A tryptophan stood out from one strand of the target, a DUF192 domain-containing protein from a viral metagenome. Around it sat a 77-residue minibinder made of three helices and a short terminal strand.

Target sequence: MSTRTTTTTINITINKHVFKAKVVKNKREIIKGMMNATFDNSFDAMLFVKPNASDHLEQHFWMKNCIIPLDVIFIHMGKVTGIQHNCPPCYQKDCPMYTGFGDLVLEVAGGTCKSLRIRKGNNVIIETEAK

Starting binder: QDLSELSLEEKFEALFELLQKMFKQLNELYGEEPDEDDEEYLRQFIVRTFPPEHFDNYIRIFRALEESGGLANFKFV

Here is the predicted structure of the unmutated complex.
Amino acid sequence: MSTRTTTTTINITINKHVFKAKVVKNKREIIKGMMNATFDNSFDAMLFVKPNASDHLEQHFWMKNCIIPLDVIFIHMGKVTGIQHNCPPCYQKDCPMYTGFGDLVLEVAGGTCKSLRIRKGNNVIIETEAK
Amino acid sequence: QDLSELSLEEKFEALFELLQKMFKQLNELYGEEPDEDDEEYLRQFIVRTFPPEHFDNYIRIFRALEESGGLANFKFV
């Protein structure tokens, strides 16, 4: 909508649930991710968009300095290709590295996918304009 | 290779150089230009994010990512 901020959000529907996703696609937002952040009324998901149409689908991530657990949903060709469920925050010297495959990554509060029965193979509907 | 021979300042600079490479790859991927204050931003990011006693481990992690497919494939840095 009309926002005085630079934050871009879009609606993403999976298994009849609509997420309001903040779109992250600048280098500073990408390296920060959900570090020290929570979801609020402004957005309840974070979407990482890889603009490359190539076969560069392998993604690595960690939970360093996150303060809430996250479900990490990997998306390709309009479908959920994988989910890392309830990834815990990490402050250790050797945070675990998680891997998934997809050109879109959607992060939601940990436990959401189980609660909403979101699973691999579900269709993902992306609306290009906020309603 | 053996990080035990580096001073703390040298370890900081090694980590900074790896993150600069990540920014360069991200700029190329997303069509962004380098910002004038990117170096200062990254130095402050390191100070806020990585306790010095963890530098060795994260330098090794980022070097492995660089070797395996590039630093821009990494999220939640």

All structures and effects described here came from a structural model and remain unverified predictions.

That tryptophan, target Trp62, touched binder Phe50, Tyr58, Phe62, Phe74, Phe76 and Val77. The binder's strand paired with target His60 and Trp62, while its aspartates met target Lys27 and Arg28. Each mutant was made from the best design so far, called the parent sequence, and only improvements were carried forward.

The first mutant combined E33Y and F76M. Binder Glu33 had made a backbone hydrogen bond to target Lys27, and Phe76 had packed against and hydrogen-bonded to target Trp62. The thing to know about this pair is that it greatly weakened the predicted interaction. No reliable pose emerged, so there were no contacts to explain the loss.

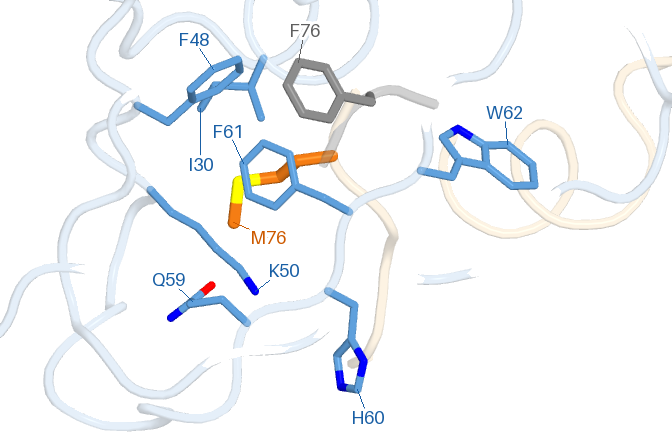
F76M near target His60, Phe61 and Trp62, with the old side chain gray, the new one orange and target residues blue. Here and below, any dashes link polar atoms that lie close in one sampled model; the text goes by what most predictions agree on, which may be fewer bonds.

Next came A72Q, N73L and F76K. Binder Ala72 had grazed target Lys50, Asn73 had hydrogen-bonded to target Lys50, His56 and His60, and Phe76 had rested on Trp62. Once these swaps were in, predicted affinity was far lower. Leu73 merely packed against His60, while Gln72 and Lys76 only brushed His56. The lost backbone bonds suggested that the strands had come unpaired.

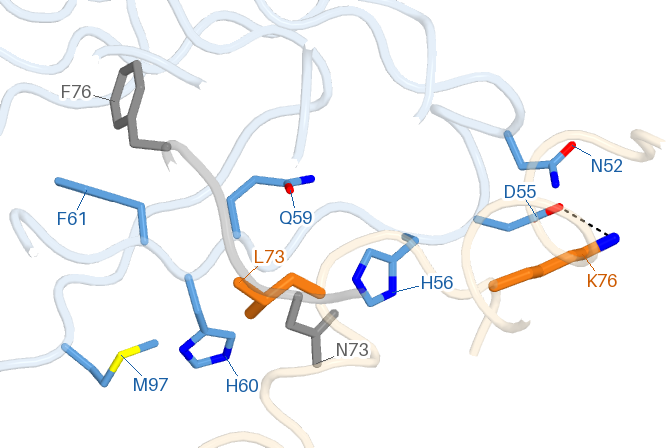
F76K and N73L near target His56 and His60, with the old binder laid onto the new pose.

Y30F, T49I and K75E changed binder residues that had hydrogen-bonded to target Val49, Lys64 and Gln59, respectively. Modelled binding trailed that of the parent sequence. All of those bonds disappeared. Glu75 formed a salt bridge with target Lys50 but also sat near target Glu107, so reversing the charge may have exchanged one repulsion for another.

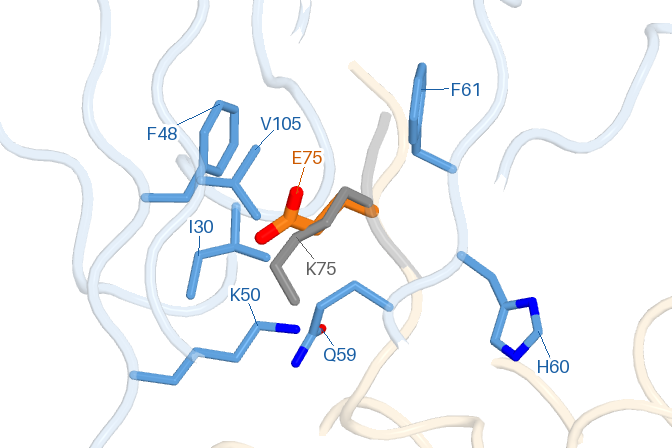
K75E among target Phe48, Lys50 and Gln59.

Y30V and H54Y followed. Binder Tyr30 had lain against target Lys25, Ile30, Val49 and Pro51, and His54 against target Gln92 and Lys93. The predicted effect on binding was roughly neutral. Val30 lost the hydrogen bond to Val49 but touched target Lys25, Lys50 and Pro51, and Tyr54 kept Lys93. New backbone bonds from binder Glu28 and Leu29 to target Asn52 may have compensated.

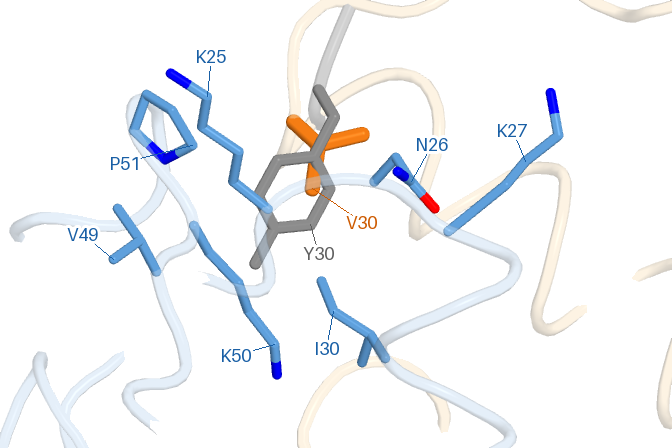
Y30V beside target Lys25, Val49 and Pro51.

Y41E, F74R and V77W came together. Binder Tyr41 had leaned on target Arg28, Phe74 on target His60, Phe61, Trp62 and Met97, and Val77 on Trp62. These swaps severely weakened the predicted interaction, and the binder could not be placed reliably. Trading aromatic rings for charges plausibly spoiled the packing, though no swap could be blamed individually.

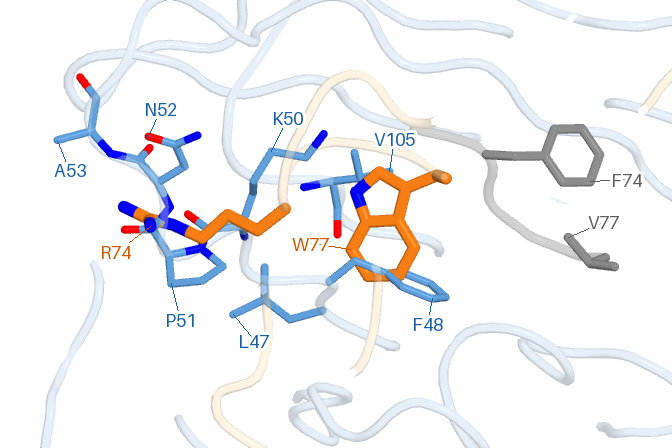
V77W and F74R near target Phe48, Lys50 and Pro51, with the mutant laid onto the earlier design's pose.

P34A and F50V altered two binder loops. Pro34 had only skimmed target Lys27, whereas Phe50 had covered target Trp62 and Lys64. With both in place, expected affinity was lower. Ala34 behaved much as proline had, but Val50 made no lasting contact, and neighboring Thr49 let go of target Met35 and Lys64. Valine was probably too short to stand in for the ring.

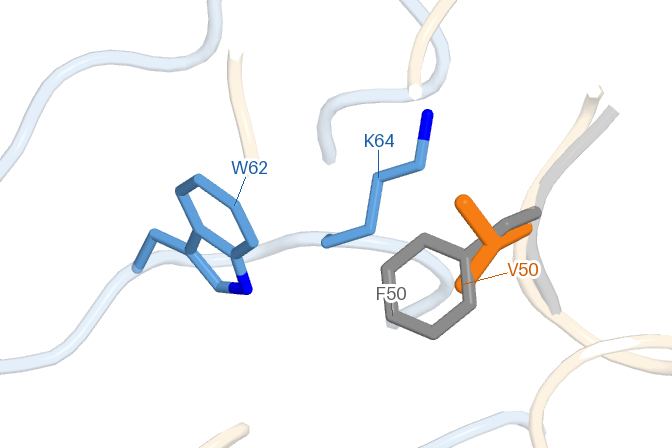
F50V opposite target Trp62 and Lys64.

Another mutant paired D38E with K75Q. Binder Asp38 had formed salt bridges with target Lys27 and Arg28, and Lys75 had touched target Phe48 and bonded to Gln59, His60 and Trp62. Computed binding fell far behind that of the parent sequence. Glu38 held only Lys27, and Gln75 gained packing with target Val105 but lost the bonds to Gln59 and Trp62. Either swap could have mattered, and preserving a charge had not preserved its partners.

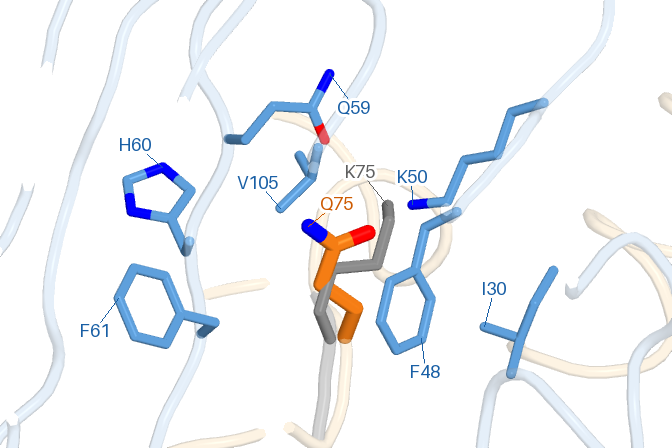
K75Q among target Phe48, Gln59 and Val105.

F45Q and F74Y replaced two binder rings, Phe45 on target Ile31 and Met35, and Phe74 on the surface around target Trp62. The predicted effect was strongly unfavorable. Gln45 found no steady partner, and Tyr74 lost target Phe61 while keeping its other neighbors. Added polarity may have suited these largely nonpolar surfaces poorly.

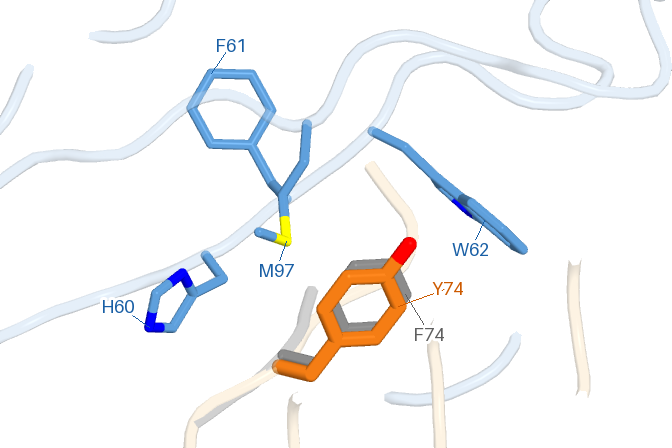
F74Y against target His60, Phe61, Trp62 and Met97.

D2P, F76Q and V77A changed both ends of the binder. Asp2 had made no lasting contact, while Phe76 and Val77 had both rested on target Trp62. Together the swaps strengthened the predicted interaction, and this mutant became the parent sequence. Pro2 stayed off the interface. Gln76 lay along target Ile31, Lys32, Gly33 and Met35, hydrogen-bonding to Trp62 and the backbones of Ile30 and Lys64. Ala77 paired its backbone with target Met34 and Trp62. An amide that can both donate and accept hydrogen bonds, followed by a small residue, probably let the tail settle closer.

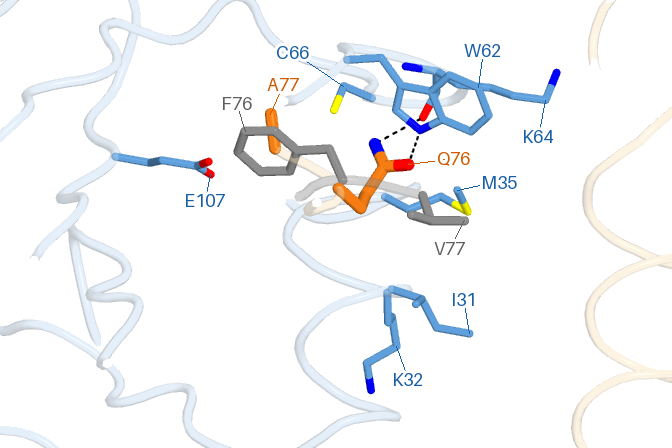
F76Q and V77A near target Ile31, Met35, Trp62 and Lys64.

On that background came L29F and Y58Q. Binder Leu29 had touched target Pro51, while Tyr58 had spanned target Trp62, Lys64 and Lys93 and bonded to the Gln92 backbone. Once they were in, predicted affinity was lower. Phe29 still met Pro51, but Gln58 retained only Trp62, and binder Phe50 slipped off that ring. Reduced nonpolar packing around position 58 was a plausible cause.

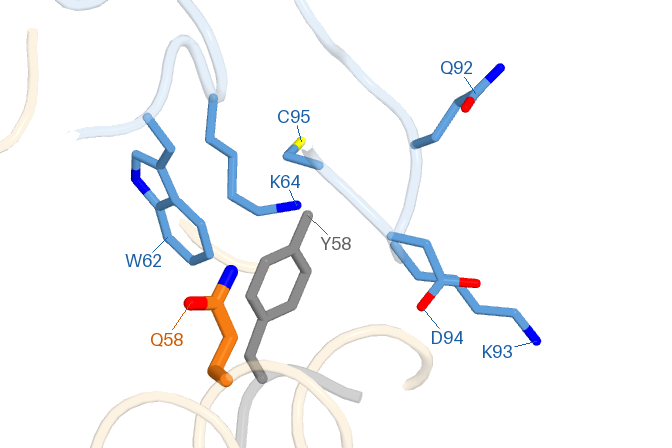
Y58Q beside target Trp62, Lys64 and Lys93.

L29F then reappeared with Y30R and Y58K. Binder Leu29 and Tyr30 had shared target Pro51, with Tyr30 also reaching Lys25 and Ile30, and Tyr58 had lain on target Trp62, Lys64 and Lys93. Predicted binding trailed the parent sequence badly, and no dependable pose was found. Placing positive charges beside target lysines may have caused repulsion.

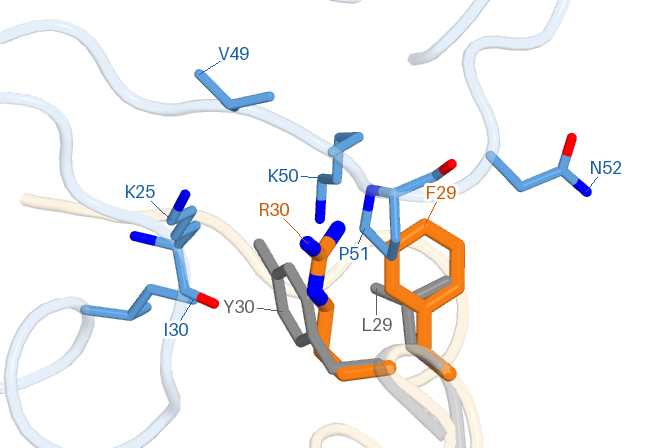
Y30R and L29F near target Lys25, Ile30 and Pro51, with the mutant laid onto the earlier design's pose.

G70Q and K75G were tried next. Binder Gly70 had hardly reached target His60, while Lys75 had packed against target Phe48, Phe61 and Val105 and bonded to Gln59 and His60. The computed effect on binding was favorable, and both swaps entered the parent sequence. Gln70 now packed against and hydrogen-bonded to His60. Gly75 gave up the side-chain contacts but paired its backbone with both His60 and Trp62, and binder Asn73 regained its bond to target His56. The gain could have come from the new amide, fuller strand pairing or both.

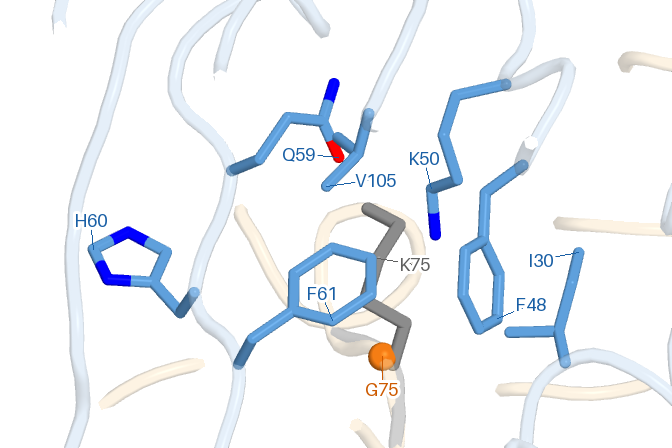
K75G near target Phe48, Gln59, His60 and Phe61.

G75K and Q76F restored two starting residues. Binder Gly75 had paired with target His60 and Trp62, and Gln76 had bonded to target Ile30, Trp62 and Lys64. The double reversion sharply weakened the modelled interaction. Lys75 recovered target Gln59 but lost the Trp62 pairing, and Phe76 touched target Ile31, Met35 and Trp62 without any of glutamine's hydrogen bonds. Packing apparently could not replace that network.

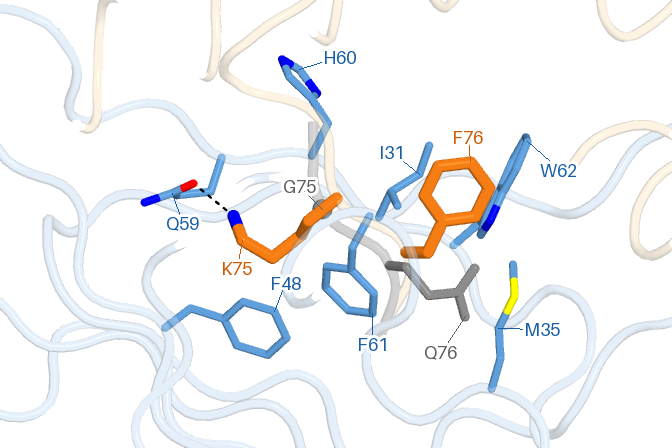
Q76F and G75K among target Ile31, Met35, Gln59 and Trp62.

F23Y, F45G and F62A changed a phenylalanine in each binder helix. Phe23 had lain against target Lys27, Arg28 and Ile31, Phe45 against target Ile31, and Phe62 against target Trp62. Once these swaps were in the sequence, expected affinity was much lower, and the binder had no trustworthy placement. Stripping two rings may have hollowed out the interface or loosened the helices, while the effect of the added hydroxyl could not be separated.

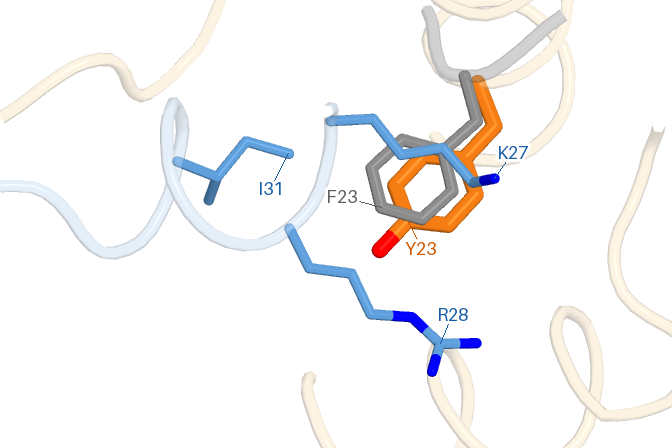
F23Y beside target Lys27, Arg28 and Ile31.

Y41F, G75F and Q76F each introduced a phenylalanine. Binder Tyr41 had rested on target Arg28, while Gly75 and Gln76 had hydrogen-bonded to target Trp62 and its neighbors. Predicted binding fell short of that of the parent sequence. Phe41 added target Ile31, and Phe75 covered target Phe48, His60, Phe61 and Val105. Yet the bonds made by Gln76 and the pairing of position 75 with Trp62 were again missing, which probably outweighed the extra packing.

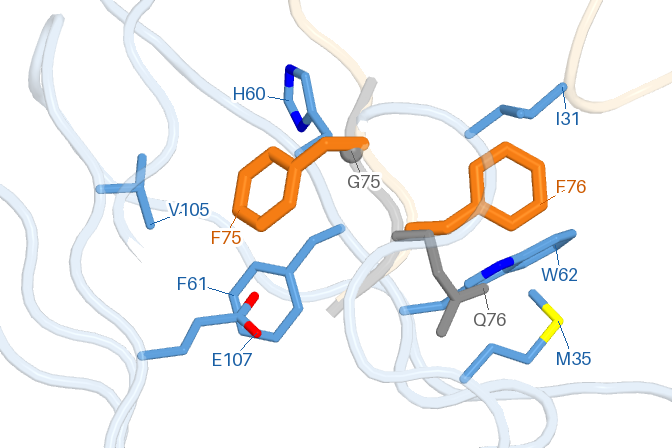
Q76F and G75F among target Met35, Phe61, Trp62 and Val105.

I61K and F62W changed binder Ile61 and Phe62, both of which had leaned on target Trp62. The predicted effect on binding was about nil, so neither was kept. Both new side chains still touched the target's tryptophan, and Lys61 added packing with target Met97, a salt bridge to Asp94 and a bond to the Cys95 backbone. The contacts did not explain why these additions brought no gain.

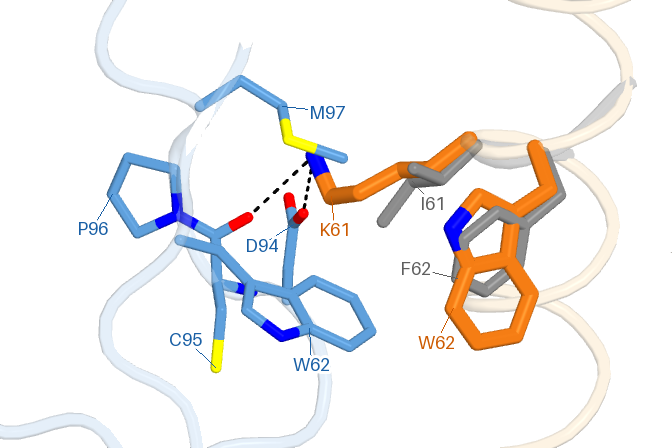
I61K and F62W near target Trp62, Asp94, Cys95 and Met97.

F16V, N57A and Y58I were made together. Binder Phe16 had had no lasting target contact, Asn57 had hydrogen-bonded to target Lys93 and Asp94, and Tyr58 had touched target Trp62 and bonded to Lys64. These swaps strengthened the predicted interaction and joined the parent sequence. Val16 stayed off the interface, Ala57 still touched Lys93, and Ile58 packed against Trp62 and Lys64. Binder His54 took up a bond to Lys64, and binder Leu26 returned to target Ile30. A compact nonpolar residue at position 58 may have let the helices seat better, though no single swap could be credited.

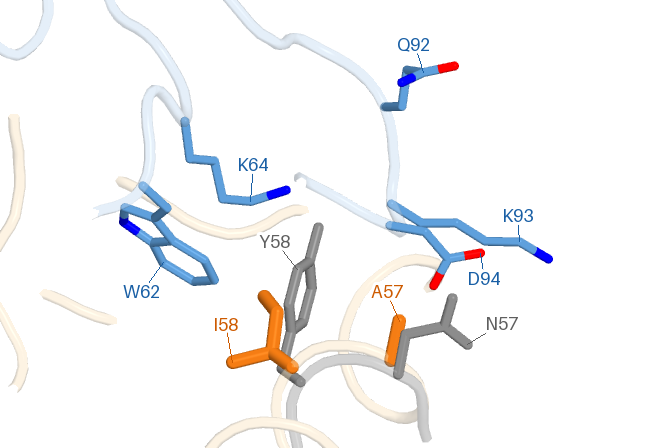
Y58I and N57A near target Trp62, Lys64, Lys93 and Asp94.

That mutant was the best design overall, with a confidently modelled interface and far better predicted binding than the starting binder. It carried D2P, F16V, N57A, Y58I, G70Q, K75G, F76Q and V77A.

Final binder: QPLSELSLEEKFEALVELLQKMFKQLNELYGEEPDEDDEEYLRQFIVRTFPPEHFDAIIRIFRALEESGQLANFGQA

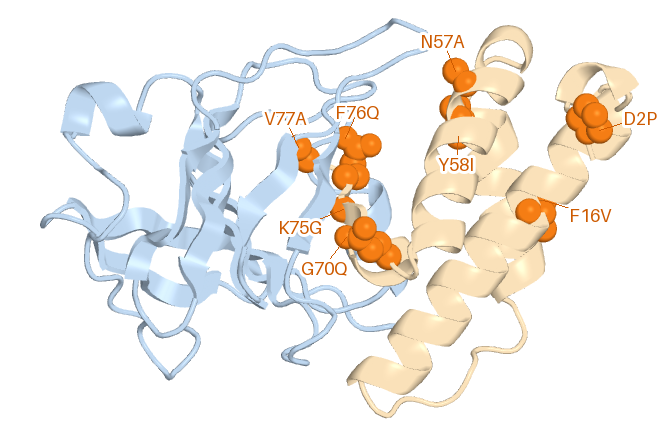
The whole final complex, with the target pale blue, the binder pale orange and side chains that differ from the start as orange spheres.

The predictions favored a binder that surrounded target Trp62 with nonpolar side chains: rings at binder positions 50, 62 and 74, and isoleucine at 58. They also favored a tail rich in hydrogen bonds, with small residues at 75 and 77 pairing with the target's backbone and amides at 70, 73 and 76. In the best design, binder Phe23, Leu26, Tyr30 and Phe45 covered target Ile30 and Ile31, while aspartates at 35, 37 and 38 met target Lys27 and Arg28.

Because every mutant carried several swaps, the warnings applied to combinations. Predicted binding suffered in mutants that shrank the rings at binder positions 45, 50 or 62, put positive charge at 30, 58 or 74, or lengthened Asp38. It also fell whenever bulky residues at 75 and 76 replaced the glycine and glutamine that bonded the tail to the target.